Designing a minibinder for ATP synthase subunit delta

A helical phenylalanine, with a tyrosine and another phenylalanine close by in sequence, is the landmark of this binding site. The target is ATP synthase subunit delta from Candidatus Woesebacteria, possibly just one domain of it, and the binder is a 77-residue miniprotein. Every structure and binding outcome here comes from computation, not experiment.

Target sequence: MYEGLFQKIRTGWELDQLSSEIVLLQNSLYEDKGEVINNVLNNKIRSWVAKEMALEMERAGMSWSDYLEGLEKRMAGLDKVFITLAFEPSDYFLQKIHQIICTMVGKYVILDIGFDSSIIGGLILHYKGLYADYSFRRIFEKNFSQSRAMFLKVLEGSNKLPRTKSHRYSSALR

Starting binder: DEDEKEAKREKLREEFRKKANELFEEFIDTLDEIVKSSEDENREEKRRRFRRAFRRFVEKIIKLAKEFLKKVAEVVN

Predicted starting complex, target first:
């Protein structure tokens, strides 16, 4: 249960969106009026989310209250993998990265994405003490040992070039 | 004249970043293919294939980096 929702939720930011939607639905249940929850479902929630929730709830024969409580518990149990990228990926590329990481970890995970242009490209991964650095910075440090500072300086050029101070996909604090 | 040289260097940086990103995307595509390959392939075999794919990627990116450095050196000197 809930697999339909999680097929399209890969990042911490997308999970935070779902958390906000659950809060709106839970609040509407406290009003105990069909009009209130129908307004939330139709106007305040992503349409694909509302459709998937309704389908799963009807198949299972669950009340909204039981459904949303179970979903919250499932979300609380999700592992997060922290990754650092040099710049924002396309959606297609992000899907591939997510699938590769889930396979490497052996279970469904949520990507907590940070950005750091100083890695030049590639990615850095942190998960439960596992650290893997596939960044261009590390590749160049290992392969230009006597001239890596000069290479990085040449590649960066002027200190006046914009560095992307990254927006994190992992937090609603953005 | 120094403005022209810096403009040439910046063009070379942009070209390098673009080509380097294309190599990285190719590497990720290769990993994606390995992930989607036969279910009978054990975990150690997939890890070996990942290591080979990474090694080939590293070789290509280092070659590209060396070409970039050579071109930058030619701009001024």
């Amino acid at each position: 249960m809930y697999e339909g929702l999680f097929q399209k939720i890969r990042t911490g930011w997308e999970l935070d969106q779902l958390s906000s939607e659950i809060v709106l639905l839970q609040n509407s249940l406290y009003e105990d009026k069909g009009e209130v929850i129908n307004n939330v479902l139709n106007n305040k929630i992503r349409s694909w989310v509302a459709k998937e929730m309704a389908l799963e709830m009807e198949r299972a024969g669950m009340s909204w209250s039981d459904y949303l409580e179970g979903l919250e518990k499932r979300m609380a149990g999700l592992d997060k993998v922290f990754i650092t990228l040099a710049f924002e990926p396309s959606d297609y590329f992000l899907q591939k990265i997510h699938q590769i990481i889930c396979t490497m970890v052996g279970k469904y995970v949520i990507l907590d994405i940070g950005f750091d242009s100083s890695i030049i490209g590639g990615l850095i991964l942190h998960y439960k003490g596992l650290y893997a650095d596939y960044s261009f910075r590390r590749i160049f440090e290992k392969n230009f040992s006597q001239s890596r500072a000069m290479f990085l300086k040449v590649l960066e050029g002027s200190n006046k070039l914009p560095r992307t101070k990254s927006h994190r996909y992992s937090s609603a604090l953005r | 004249d120094e403005d022209e040289k810096e403009a040439k260097r910046e063009k070379l940086r942009e070209e390098f970043r673009k080509k380097a990103n294309e190599l990285f995307e190719e590497f990720i595509d290769t990993l994606d293919e390995i992930v989607k390959s036969s279910e009978d392939e054990n975990r150690e075999e997939k890890r070996r294939r990942f290591r080979r794919a990474f090694r080939r990627f590293v070789e290509k990116i280092i070659k590209l980096a060396k070409e970039f450095l050579k071109k930058v050196a030619e701009v001024v000197n």

The landmark is the target's Phe136, which meets both binder helices: Ala20 and Phe24 from the first, Phe57 and Ile61 from the second. Each candidate changes one binder residue and is compared with the template, meaning the best design so far, which is initially the starting binder.

What does Ile61Leu, in the binder's second helix, do to the interface? The change is computed to be strongly favorable. Both side chains rest against the target's Phe136, Ile139 and Phe140, and they are equal in size, so the gain probably comes from shape. Leucine branches farther from the backbone, which suits a helix and may fit these neighbors better. Contacts also shift elsewhere, with binder Leu69 reaching the target's Val154. Leu61 enters the template.

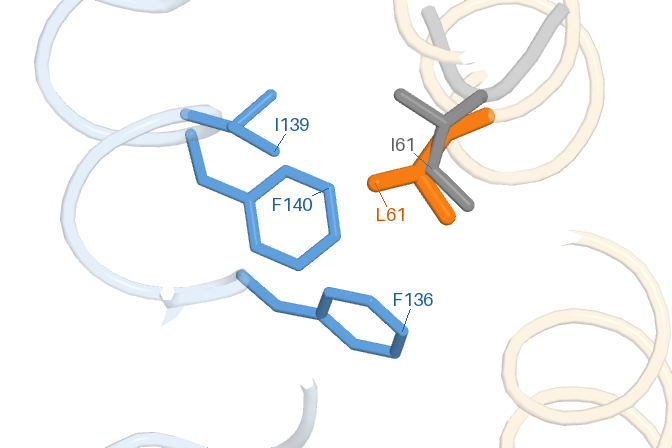
Ile61Leu beside the target's Phe136, Ile139 and Phe140, with the old side chain in gray, the new one in orange and target residues in blue. The close-ups each come from a single predicted structure, whose polar contacts are dashed; the text goes by what most predictions agree on, which may be fewer bonds.

How does Lys5Leu, near the start of the first helix, compare? It comes out neutral in the computation. Neither lysine nor leucine keeps hold of the target from this position, so the added hydrophobic surface seems to have no partner. Lys5 stays.

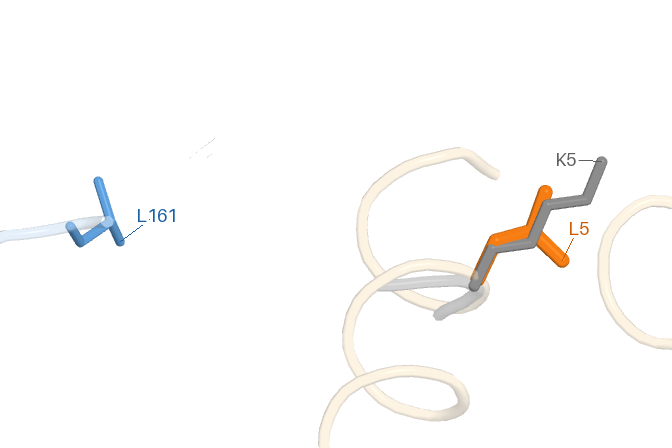
Lys5Leu, shown with the target's Leu161.

What about Phe16Asp, farther along that helix? This candidate is computed to be strongly unfavorable. The phenylalanine lies against the target's Phe140 and Leu155, whereas with aspartate the binder cannot be reliably placed at all. Losing a large ring and putting a charge among oily side chains is the likely cause. The template keeps Phe16.

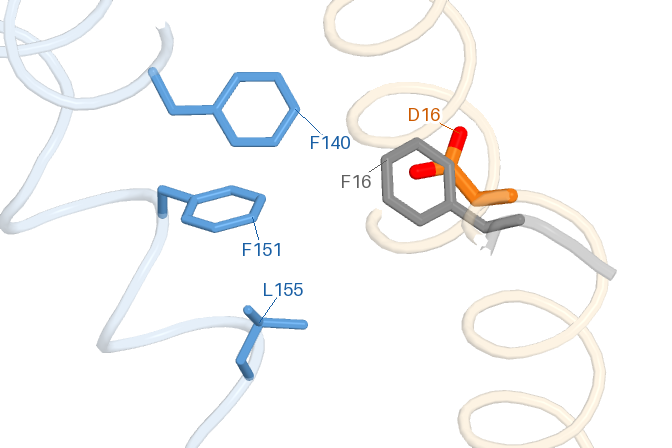
Phe16Asp, shown with the target's Phe140, Phe151 and Leu155.

How does the first helix respond to Val35Glu? The computed effect is unfavorable by a wide margin. Valine touches the target's Ile100 and Thr103. Glutamate stays with Thr103 and even forms a hydrogen bond to it, but lets go of Ile100. The new bond apparently cannot pay for the lost nonpolar contact and a charge that is harder to keep hydrated. Val35 remains.

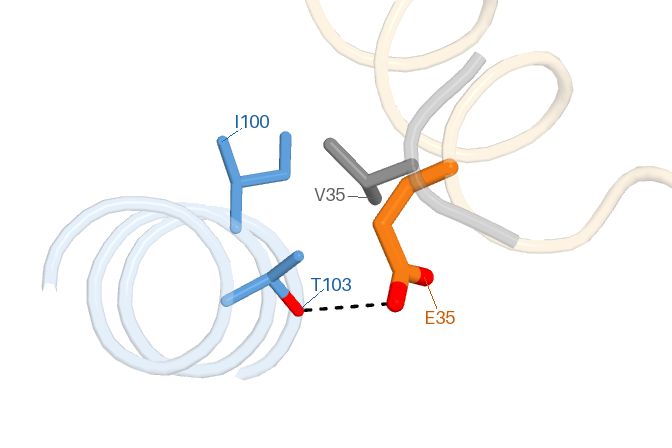
Val35Glu next to the target's Ile100 and Thr103.

And Lys36Met, one position along? Predicted binding is essentially unchanged. Lysine only grazes the target's Gln99, while methionine settles against Gln99 and Thr103, and binder Asp32 gains a hydrogen bond to Gln99. Meanwhile, binder Phe16 loses touch with the target's Phe140. Added contacts need not add up to a better design, and the change is not kept.

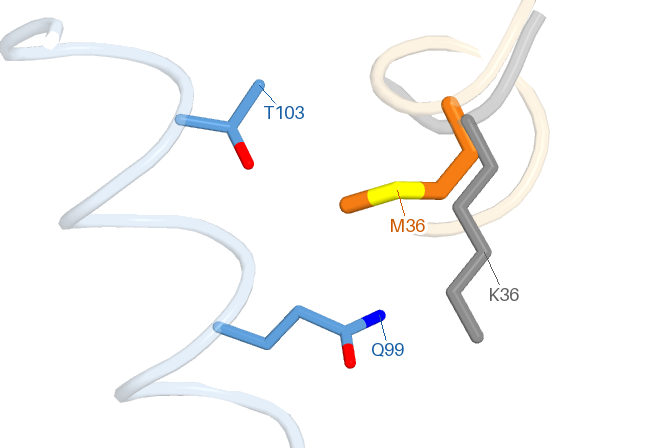
Lys36Met next to the target's Gln99 and Thr103.

What follows from Ile62His in the second helix? The result is computed to be highly unfavorable. Isoleucine spans the target's Phe140, Asn143 and Phe144, but histidine retains only Phe144, and binder Lys66 slips away from that same ring. A flat, polar side chain seems a poor match for this largely hydrophobic patch. Ile62 stays in place.

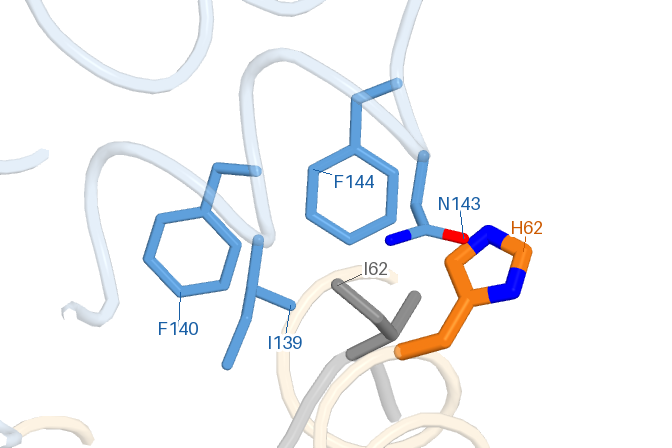
Ile62His among the target's Ile139, Phe140, Asn143 and Phe144.

Where does Phe54Asn, earlier in the second helix, leave the design? It is computed to be unfavorable. The phenylalanine ring leans on the target's Tyr134 and Ile139, while asparagine makes no lasting contact, presumably because it is too short and polar to cover them. Binder Phe50 also parts from Tyr134. Phe54 is retained.

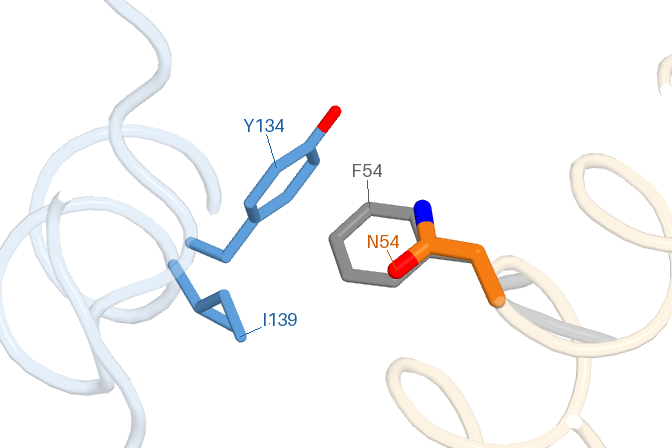
Phe54Asn, shown with the target's Tyr134 and Ile139.

What happens with Phe16Tyr, which adds a hydroxyl to a ring in the first helix? The computation finds it strongly unfavorable. Tyrosine still meets the target's Phe140 and Leu155, but binder Arg17 loses its hydrogen bond to the Leu155 backbone, and binder Phe68 separates from the target's Phe151. Together with the aspartate result, this suggests a snug, nonpolar spot that tolerates polar groups poorly. The template again keeps Phe16.

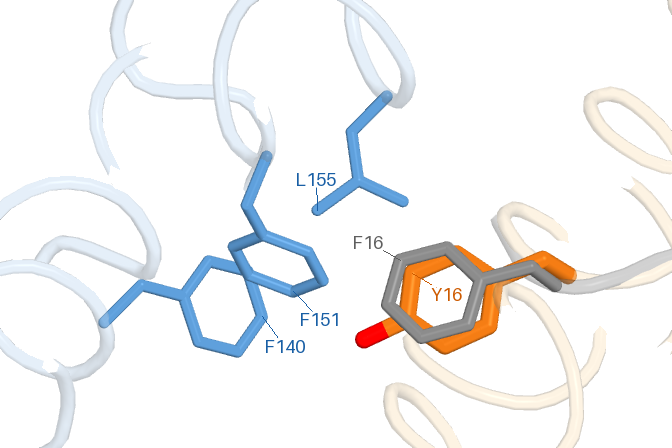
Phe16Tyr among the target's Phe140, Phe151 and Leu155.

What does Glu2Trp do at the binder's N-terminal tip? Its computed effect is negligible. Neither residue engages the target in a sustained way, so even a large aromatic ring appears to have nothing to work with here. Glu2 stays.

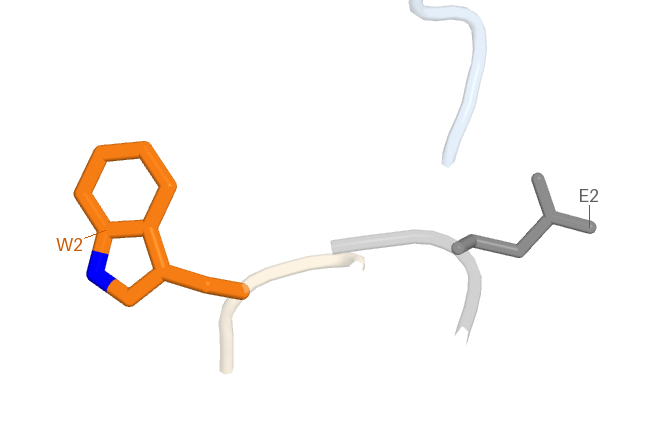
Glu2Trp, with the old binder overlaid on the new pose and no target residue near enough to draw.

How does Asn21Ala fare in the middle of the first helix? This change is computed to be unfavorable. Asparagine sits against Phe87 in a target loop, whereas alanine only brushes Phe87 and Phe136. Although alanine generally stabilizes helices, its methyl group is probably too small to fill this space. Asn21 remains.

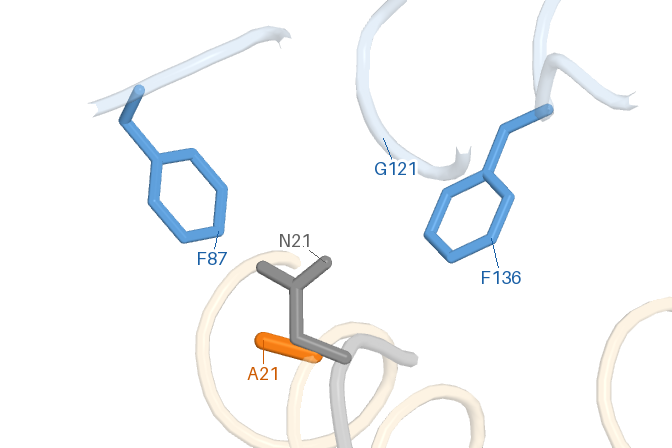
Asn21Ala near the target's Phe87, Gly121 and Phe136.

What comes of Glu25Asp, a turn farther on? It is computed to be favorable. Both acids only skim the target's Phe93 in this comparison, and the shorter one keeps the same charge. Elsewhere, binder Phe50 regains the target's Met104 and binder Ile62 regains Ile139, while binder Asp32 loses a salt bridge to the target's Lys96. The binder may settle a little differently, but the local contacts do not explain the gain. Asp25 joins Leu61 in the template.

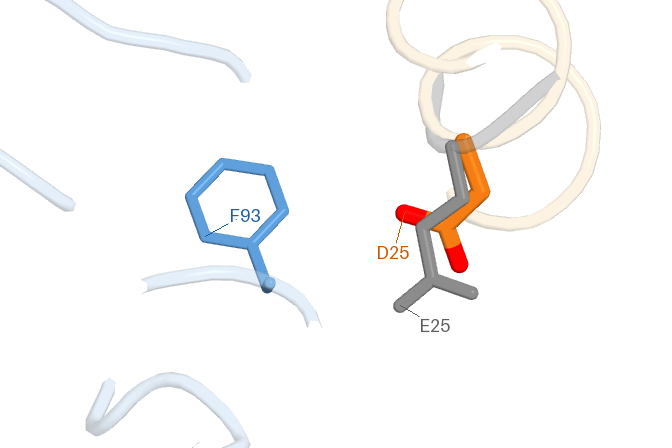
Glu25Asp beside the target's Phe93.

What is the effect of Leu61Tyr in the second helix? The candidate is computed to be very unfavorable. Tyrosine touches the same target residues as leucine: Phe136, Ile139 and Phe140. On the other helix, however, binder Arg13 and Arg17 lose their hold on the target's Leu155, and binder Phe16 comes off Phe140. The bulkier, hydroxyl-bearing ring may wedge the surfaces apart. With isoleucine also trailing leucine, this position appears to demand a precise fit, and Leu61 stays.

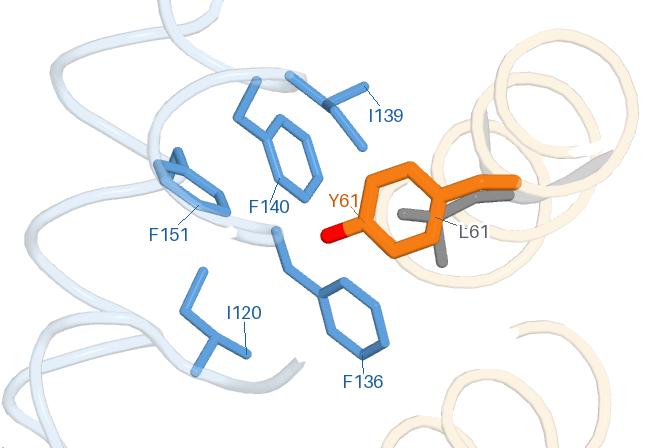
Leu61Tyr among the target's Ile120, Phe136, Ile139, Phe140 and Phe151.

How does Asp32Ala, in the first helix, turn out? The computed outcome is about even. Aspartate lies against the target's Lys96, and alanine touches Ile100 instead. One modest contact seems to replace another, which suggests that the negative charge here is dispensable. The template keeps Asp32.

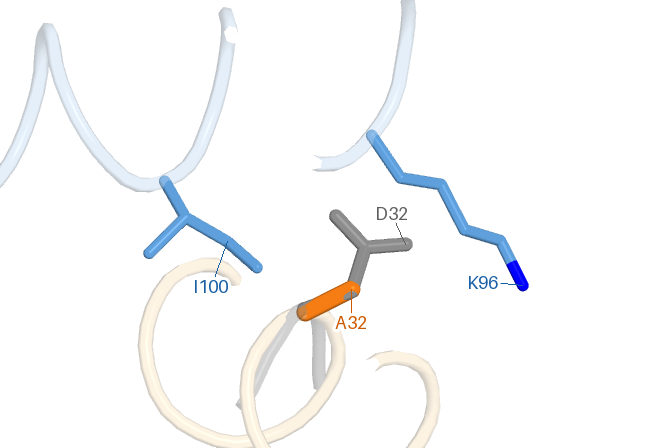
Asp32Ala near the target's Lys96 and Ile100.

What about Val72Ile, toward the end of the second helix? It makes no appreciable difference to predicted binding. Both side chains meet the target's Val154, and the extra carbon finds no new partner. Val72 remains.

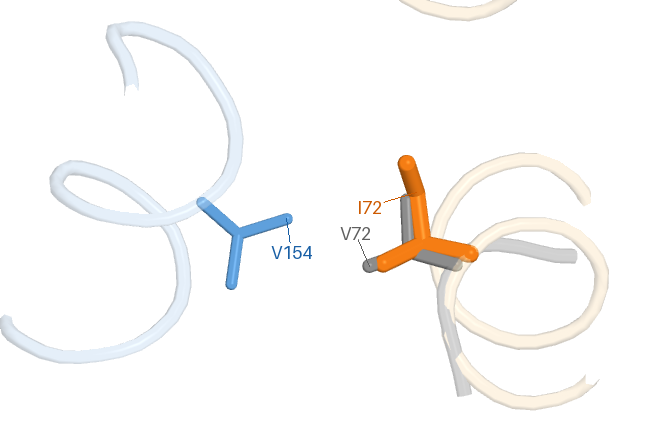
Val72Ile beside the target's Val154.

What does Ile62Leu do, next door to Leu61? This change is computed to be neutral. Leucine keeps the target's Phe140, Asn143 and Phe144, though it gives up Ile139. Set against histidine, it suggests that position 62 needs aliphatic bulk but is flexible about branching. The same swap can thus matter greatly at one position and hardly at all at the next. Ile62 is retained.

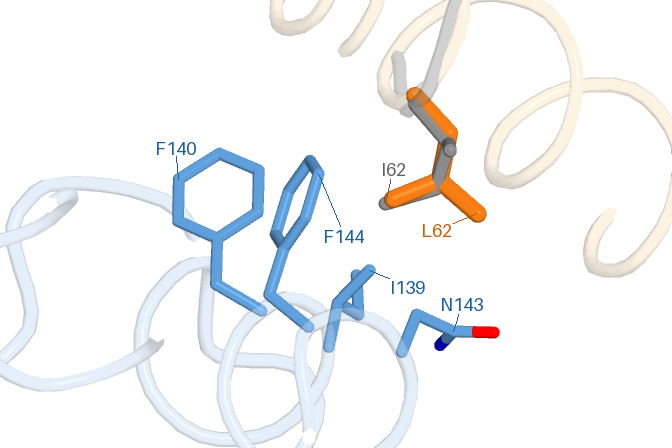
Ile62Leu among the target's Ile139, Phe140, Asn143 and Phe144.

How does Glu6Gln, early in the first helix, compare? The computation puts it level with the template. Neither side chain maintains contact with the target, so removing the charge probably goes unnoticed at the interface. Glu6 stays.

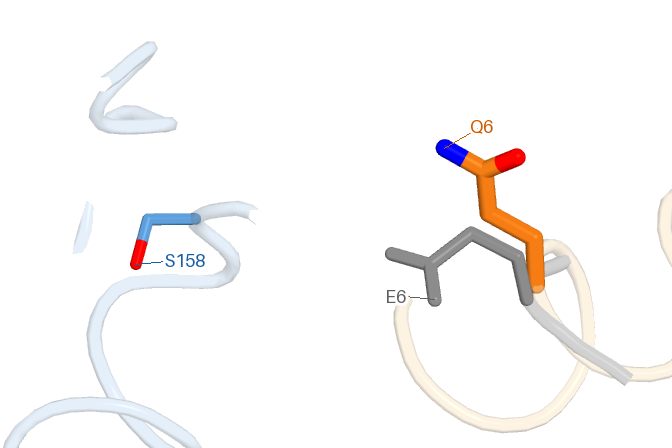
Glu6Gln, shown with the target's Ser158.

The best design overall is Glu25Asp/Ile61Leu. It is computed to be far more favorable than the starting binder, and its interface is modelled with confidence.

Final binder: DEDEKEAKREKLREEFRKKANELFDEFIDTLDEIVKSSEDENREEKRRRFRRAFRRFVEKLIKLAKEFLKKVAEVVN

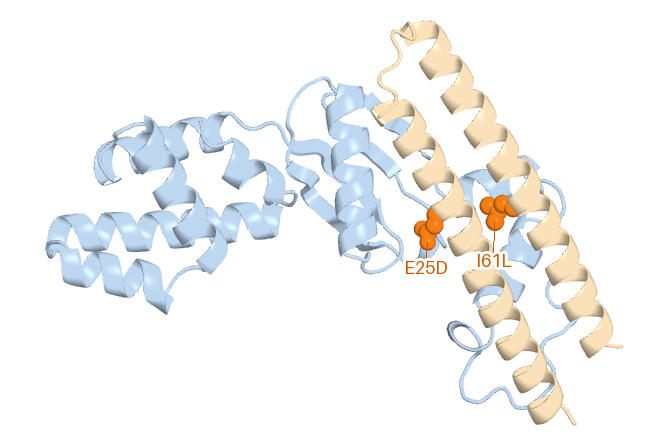
The final complex, with the target in pale blue, the binder in pale orange and the changed side chains, Asp25 and Leu61, as orange spheres.

The predictions favor a binder that covers this target's hydrophobic surface with closely fitted nonpolar side chains. At the center, leucine is the preferred residue tried at binder position 61, against the target's Phe136, Ile139 and Phe140. Position 62 takes isoleucine or leucine against Phe140 and Phe144. Phenylalanine suits position 16, against Phe140, Phe151 and Leu155, and position 54, against Tyr134 and Ile139. Toward the edges, the predictions favor valine at 35 by Ile100, asparagine over alanine at 21 by Phe87, and, for unclear reasons, aspartate over glutamate at 25.

Other binder residues support the modelled interface but were never varied. Phe24, Phe57 and Phe68 add aromatic contacts, Arg13 and Arg17 hydrogen-bond to the target's backbone at Val154 and Leu155, and Asp29 forms a salt bridge with its Lys96.

The changes to avoid, by these predictions, are charged or polar replacements at binder positions 16, 35, 54 and 62, tyrosine at 61, and a smaller side chain at 21. Those tried at 2, 5, 6, 32, 36 and 72 make little computed difference. On this surface, how well a side chain fits appears to count for more than how many neighbors it touches.